# A helical minibinder against an Actinomycetes copper-binding protein

The starting design is a 67-residue minibinder that rests its first and third helices against surface loops of its target, a copper-binding protein from Actinomycetes.

Starting design: DEMREQMYVLLDAAQTAARQAGGNPRAKRIFRRFRRRFERAMRLQDYSEETFEELLSLTAQLIKEAQ

Target: MALAASISMAGVVSGCGSPDSAAPEAPTGPVVQVANMAYAPATLTVTAGDTVTWNFDDRGVTHDVVGVGAAKSVLRSRLMQTGTFTYTFTEPGTYEYTCSLHPEMTGTVVVTP

Structure prediction before any mutation:
């Protein structure tokens, strides 16, 4: 009666498990919530090179992100009820924006060098 | 067509605002203008930015009346 303990380590898999290819990537930069008829935070300060994410979640109310003045060519989302809009700011400056459907909703992104 | 899709998003928003405004006579008038313009746009396949901006303006006015 021999207990044959065959310890066969054929190939050491050094990976920490398989990557989950189905998981969506979470935003890694600042997030502006579009909810309660507002942008939160209303003023956001970032560094040039940062990517900002607007998360639309206002119980089905339609919003967008549209730049004011010169920022109009910079910030222009679709009309959205859910989902996200992203923009990477490469140039320092102050970027004011609003909602096309709710002009009282305003926000500002301040981009520092 | 993305512009056509966005015009349907406006239709949904305008219908919701009209419902929320209740029997408001001004809201009823604004929604009739929206509907006529929207139907003409669909009939003529007019998905121009100008048409979209007109519908957007009417939708924003309607939302203001619903408040």
């Amino acid at each position: 009666m021999a207990l044959a303990a065959s310890i066969s380590m054929a190939g050491v898999v050094s990976g920490c498990g398989s990557p989950d290819s189905a998981a969506p990537e979470a935003p890694t930069g600042p997030v502006v919530q579009v909810a309660n008829m507002a942008y939160a935070p209303a003023t956001l300060t970032v560094t040039a090179g940062d990517t900002v994410t607007w998360n639309f979640d206002d119980r089905g109310v339609t919003h967008d992100v549209v730049g004011v003045g010169a920022a109009k060519s910079v910030l222009r989302s679709r009309l959205m009820q859910t989902g996200t809009f992203t923009y990477t700011f490469t140039e320092p400056g102050t970027y004011e924006y609003t909602c096309s459907l709710h002009p009282e909703m305003t926000g500002t992104v301040v981009v520092t060098p | 067509d993305e512009m056509r899709e966005q015009m349907y998003v406006l239709l949904d928003a305008a219908q919701t605002a009209a419902r929320q405004a209740g029997g408001n006579p001004r809201a009823k008038r604004i929604f009739r203008r929206f509907r006529r313009r929207f139907e003409r746009a669909m009939r003529l396949q007019d998905y121009s930015e100008e048409t979209f901006e007109e519908l957007l303006s009417l939708t924003a006015q309607l939302i203001k009346e619903a408040q």

On binder helix 1, Glu2 and Glu5 form salt bridges with target Arg78. Gln6 lies against target Arg78 and Leu79 and hydrogen bonds to the Leu79 backbone, while Asp12 hydrogen bonds to target Gln81. Binder Val9 and Leu10, joined by Phe52 from helix 3, also gather around Leu79. Further along helix 3, Leu56 meets target Ser100 and Leu101, and binder Thr59 and Ile63 rest on that same leucine.

All structures and outcomes here come from a model that predicts and scores the interface, and none has been confirmed by experiment. Every mutation is in the binder, and each mutant is compared with its parent, the best design up to that point.

## The two contact helices

Binder Gln6 touches target Arg78 and Leu79, while Ala60 only grazes target Ser100 and Leu101. What does Q6W+A60Y do?

Prediction: The mutant ranks lower, and the model cannot place it reliably on the target. Tryptophan may be unable to reproduce glutamine's hydrogen bond to the target backbone, but either new ring could be responsible.

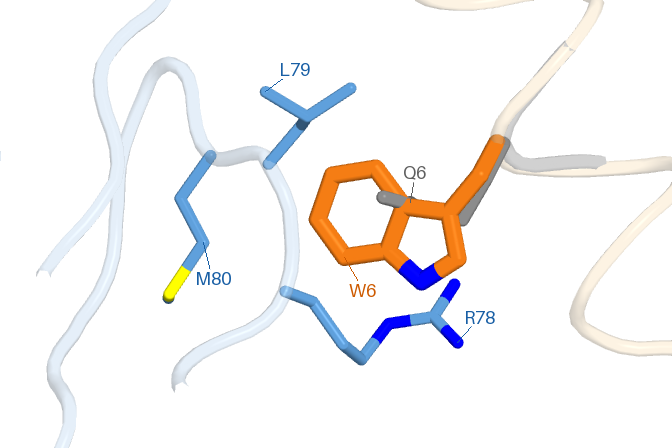
Q6W is overlaid on the parent's pose near target Arg78, Leu79 and Met80, with the old side chain gray, the new one orange and target residues blue. Each close-up shows one of several predicted models, with close polar atoms joined by dashes; a bond that most other predictions lack is treated as absent in the text.

How does A60F fare alone, putting a ring where alanine just reaches target Ser100 and Leu101?

Prediction: It scores below the parent. No dependable binding arrangement emerges, so there are no contacts to explain the loss.

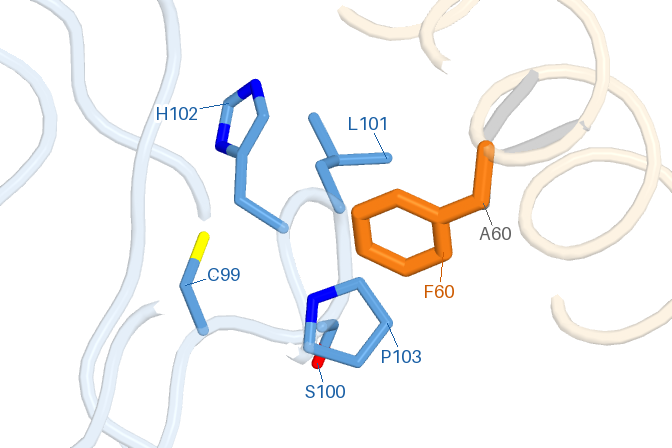
A60F is overlaid on the parent's pose beside the target loop from Cys99 to Pro103.

Binder Glu5 pairs with target Arg78. What follows from E5P?

Prediction: The mutation is predicted to impair binding, and the binder's placement becomes uncertain. Proline removes the negative charge and lacks the backbone NH used in helical hydrogen bonding, and either change could matter.

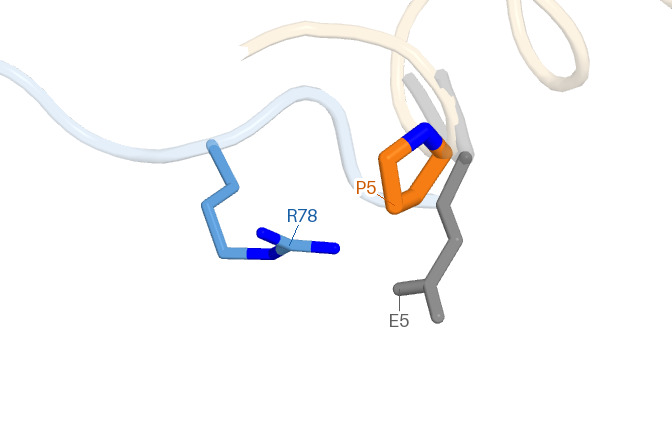
E5P is shown on the parent's pose with target Arg78.

Q6N+Y8E shortens the glutamine lying against target Arg78 and Leu79 and replaces a tyrosine that has no lasting target contact. How does it rank?

Prediction: It ranks higher and becomes the parent. Asn6 keeps the backbone hydrogen bond and the packing with target Leu79, Glu8 makes no consistent contact, and binder Glu2 gains packing against target Arg78. Keeping an amide probably preserves the polar anchor, but the gain cannot be assigned to either mutation.

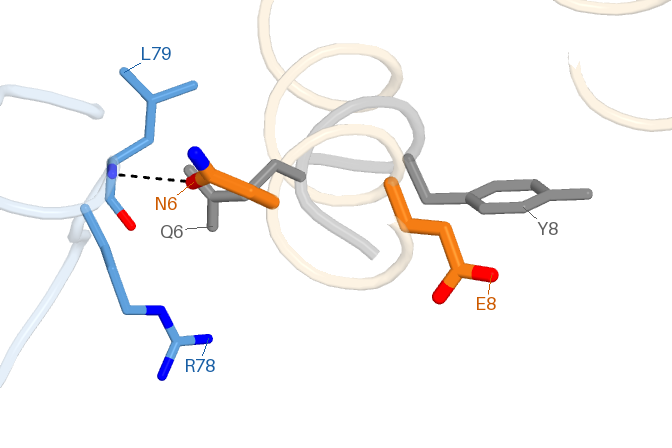
Q6N+Y8E is shown with target Arg78 and Leu79.

## The target's arginines and leucines

In this parent, binder Glu2 leans on target Arg78, and binder Glu49 forms a salt bridge with target Arg76. What is the effect of E2K+E49K?

Prediction: Predicted affinity decreases sharply, with no reliable model of the complex. Repulsion between the new lysines and the target's arginines is a plausible cause, although each site's share is unknown.

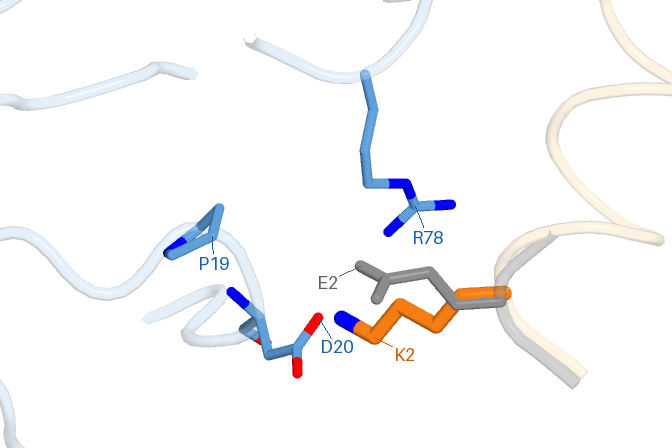
E2K is overlaid on the parent's pose with target Pro19, Asp20 and Arg78.

Binder Ala60 still only brushes target Ser100 and Leu101. What does A60Y do by itself?

Prediction: The ranking is essentially unchanged, so alanine stays. Tyr60 reaches target Pro103 without evident benefit. This casts suspicion on Q6W in the earlier pair and shows that bulk alone cannot explain A60F, though both of those mutants have a different parent.

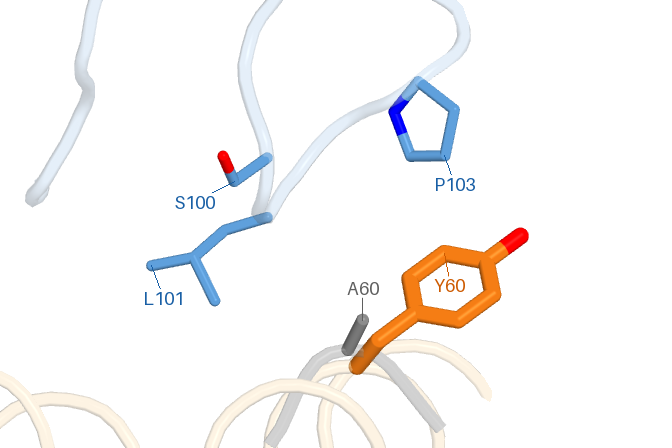
A60Y is shown with target Ser100, Leu101 and Pro103.

Binder Val9 sits against target Leu79. Does the extra carbon of V9L matter?

Prediction: The mutant scores about level with the parent and is not kept. Leu9 touches target Gln81 as well as Leu79, so there appears to be room here, with little reward for filling it.

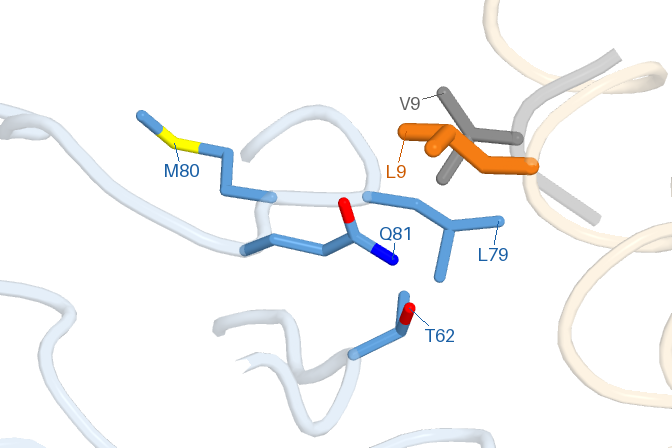
V9L is shown with target Thr62, Leu79, Met80 and Gln81.

Binder Leu56 rests on target Ser100 and Leu101. What happens when L56I moves its branch point closer to the backbone?

Prediction: The change is predicted to improve binding and is carried forward. Ile56 keeps both contacts and adds target Leu79. Elsewhere, binder Ala60 settles against target Leu101, and binder Glu53 gains a salt bridge with target Lys72. Since leucine and isoleucine are equal in size and similarly hydrophobic, a better fit of shape is the likely reason.

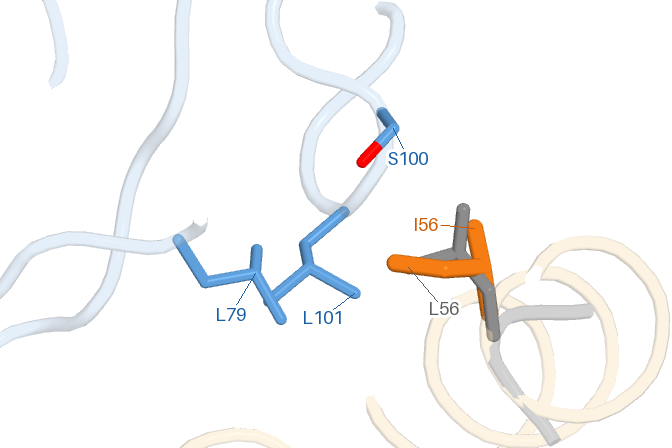
L56I is shown with target Leu79, Ser100 and Leu101.

The ring of binder Phe52 lies against target Leu79. How does the small, polar replacement F52S compare?

Prediction: It ranks about the same, and the parent is retained. Ser52 has no persistent target contact, and packing also lapses between binder Asn6 and target Arg78 and between binder Ile56 and target Leu101. These contacts apparently count for little in this setting.

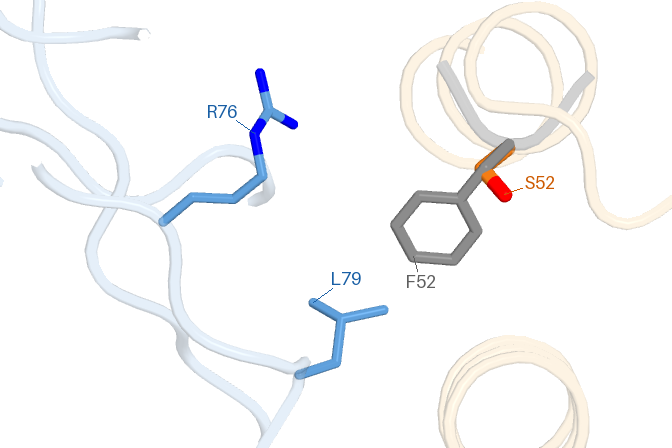
F52S is shown with target Arg76 and Leu79.

Binder Glu2 touches target Arg78, and binder Glu49 is paired with target Arg76. Where does E2D+E49H rank?

Prediction: It ranks far lower. The shorter Asp2 loses regular contact with the target, and His49 only skims Arg76. Histidine is mostly uncharged at neutral pH, so the lost salt bridge is a reasonable suspect, but the two effects are not separated.

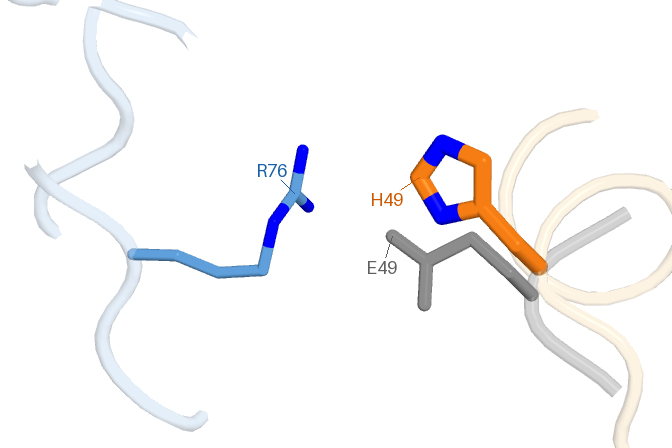
E49H is shown with target Arg76.

Binder Asn6 now contacts target Arg78 and hydrogen bonds to the backbone of target Leu79. What comes of restoring glutamine with N6Q?

Prediction: Predicted affinity increases, and this mutant becomes the parent. Gln6 keeps the hydrogen bond and lies against both Arg78 and Leu79, perhaps thanks to its extra methylene. The gain comes even though binder Val9 and Ile56 ease away from Leu79 and binder Glu53 loses its bridge to target Lys72. Y8E may therefore account for the earlier gain of Q6N+Y8E, although L56I has since changed the setting.

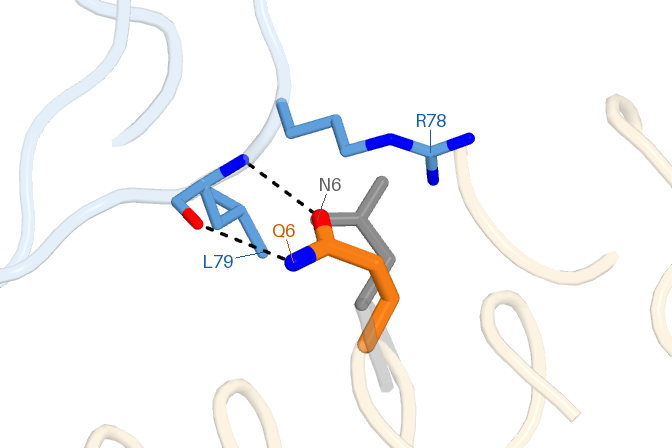
N6Q is shown with target Arg78 and Leu79.

Binder Glu2 now has both packing and a salt bridge with target Arg78, while binder Ile63 covers target Leu101 and His102. What does E2R+I63K do?

Prediction: The pair is strongly disfavored by the calculation, which finds no trustworthy placement. Arg2 would face a like charge, and Lys63 would bring a charge onto a largely nonpolar patch. Either could account for the loss.

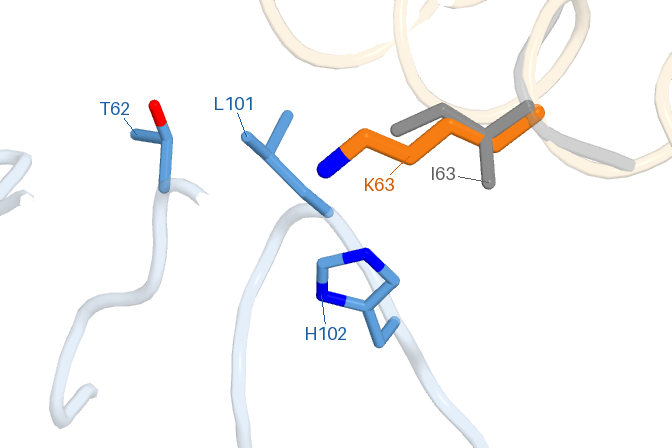
I63K is overlaid on the parent's pose with target Thr62, Leu101 and His102.

## Helix 1 along target Arg78 and Leu79

Binder Gln6 spans target Arg78 and Leu79 and bonds to the latter's backbone. How does Q6R fare?

Prediction: It scores far below the parent and cannot be docked with confidence. Arginine probably fits poorly where the amide sits, and it places a positive charge beside target Arg78.

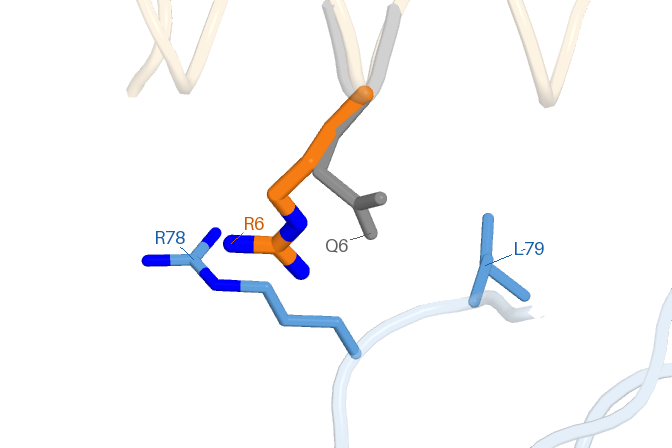
Q6R is overlaid on the parent's pose with target Arg78 and Leu79.

Binder Leu10 makes a hydrophobic contact with target Leu79. What is the result of enlarging it with L10W?

Prediction: Predicted affinity decreases steeply, and the binding mode is left undefined. Tryptophan is also hydrophobic, so its size and flat shape are the likelier problem.

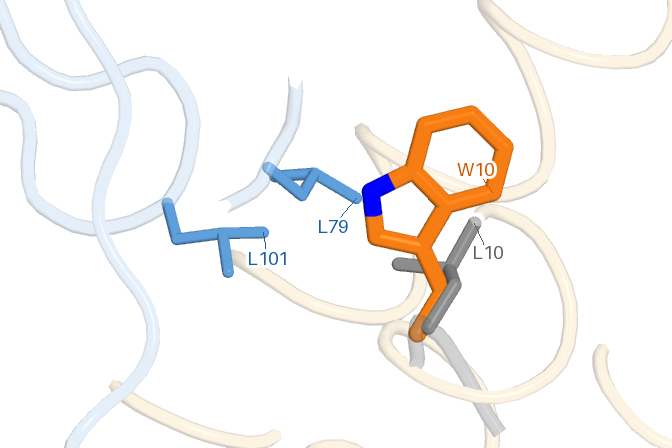
L10W is shown on the parent's pose with target Leu79 and Leu101.

Binder Gln6 holds its contacts with target Arg78 and Leu79, while Val9 now only grazes target Thr62, Leu79 and Gln81. What about Q6M+V9P?

Prediction: This mutant ranks much lower. Met6 still lies against Arg78 and Leu79 but makes no backbone hydrogen bond, Pro9 just reaches Thr62, and binder Glu2 loses its salt bridge to Arg78. The missing hydrogen bond and a proline within the helix are both plausible causes.

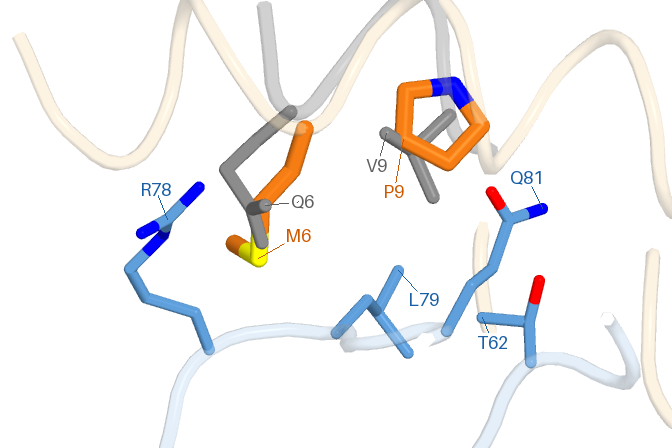
Q6M+V9P is shown with target Thr62, Arg78, Leu79 and Gln81.

L10K puts a long, flexible, charged side chain where leucine meets target Leu79. How does it compare?

Prediction: It is predicted to impair binding severely, and no convincing complex forms. Lysine's charge is probably costly to bury against a leucine. Together with L10W, this suggests that the site prefers a nonpolar side chain of moderate size.

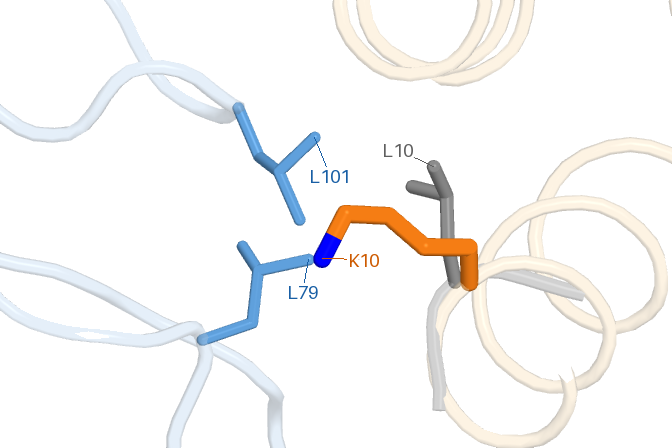
L10K is overlaid on the parent's pose with target Leu79 and Leu101.

Binder Glu2 lies along target Arg78 and pairs with its charge. What happens with the uncharged E2V?

Prediction: Predicted affinity holds about steady, and glutamate stays. Val2 keeps the packing against Arg78 without the salt bridge, so the charge pair appears dispensable. The earlier double mutants involving this position may owe their losses to the partner mutations, to a positive charge here, or to lost packing.

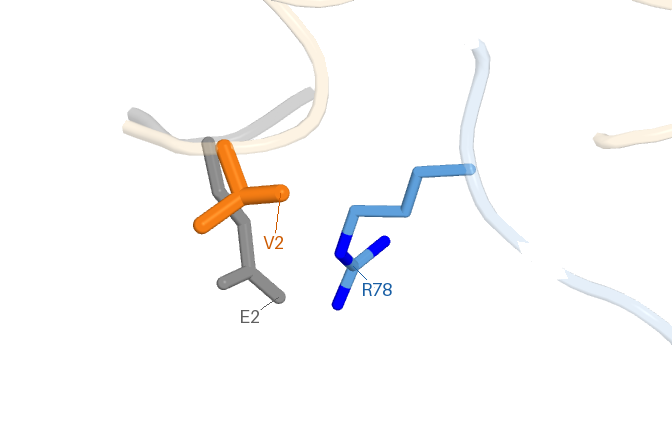
E2V is shown with target Arg78.

## The loops bearing target Leu101 and Gln81

Binder Thr59 touches target Leu101. What does the larger, more hydrophobic T59L do?

Prediction: The calculation disfavors it. Leu59 still meets Leu101, but the binder shifts on the target, and binder Ile63 loses contact with target His102. The longer side chain may push helix 3 out of its previous seat.

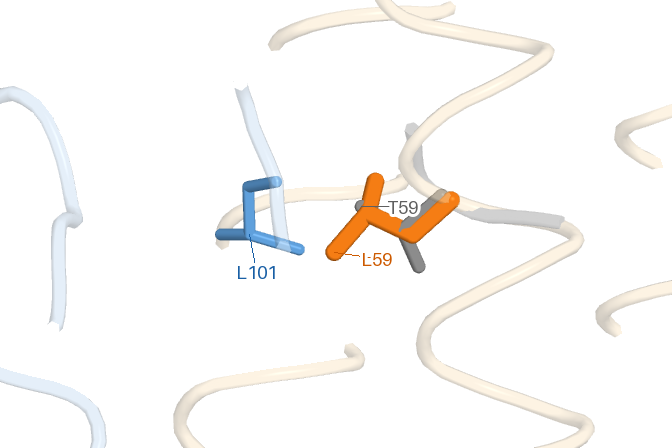
T59L is shown with target Leu101, with the parent overlaid on the mutant's pose.

Binder Gln6 hydrogen bonds to the backbone of target Leu79, and binder Asp12 bonds to target Gln81. How does Q6R+D12E rank?

Prediction: It ranks far lower, with no reliable placement. Q6R alone already causes a large drop, so the pair shows only that D12E does not rescue it.

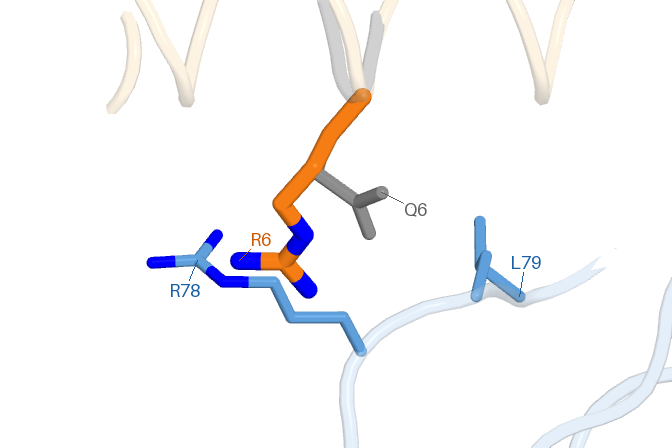
Q6R is shown on the parent's pose beside target Arg78 and Leu79.

## The interface as a whole

The best design is the parent produced by N6Q. It differs from the starting design by Y8E+L56I, ranks far higher, and has a confidently predicted interface.

Final design: DEMREQMEVLLDAAQTAARQAGGNPRAKRIFRRFRRRFERAMRLQDYSEETFEELISLTAQLIKEAQ

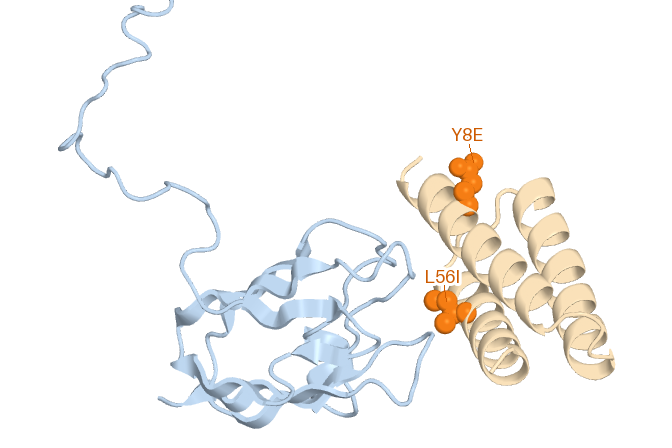
The final complex is shown with the target pale blue, the binder pale orange and the side chains that differ from the start as orange spheres.

On binder helix 1, the predictions favor an amide at position 6 that hydrogen bonds to the backbone of target Leu79, with glutamine ahead of asparagine in the direct comparison. Position 10 suits a medium-sized hydrophobic residue, leucine, against the same target residue. Position 2 accepts glutamate or valine, both of which lie against target Arg78. Binder Asp12 retains its hydrogen bond to target Gln81, though its value is not tested alone.

On binder helix 3, the calculation favors isoleucine over leucine at position 56, beside target Ser100, and threonine over leucine at 59. Binder Thr59, Ala60 and Ile63 cover target Leu101, and binder Glu49 pairs with target Arg76. An acid at 49 and a hydrophobic residue at 63 look worth keeping, although that evidence comes from double mutants.

The predictions argue against arginine at binder position 6, tryptophan or lysine at 10, proline in helix 1, and probably positive charges facing the target's arginines. Larger side chains at 9 and 60 bring no predicted gain, and the ring at 52 appears optional. The modelled interface rewards side chains that fit closely around target Leu79 and Leu101 more than it rewards added contact.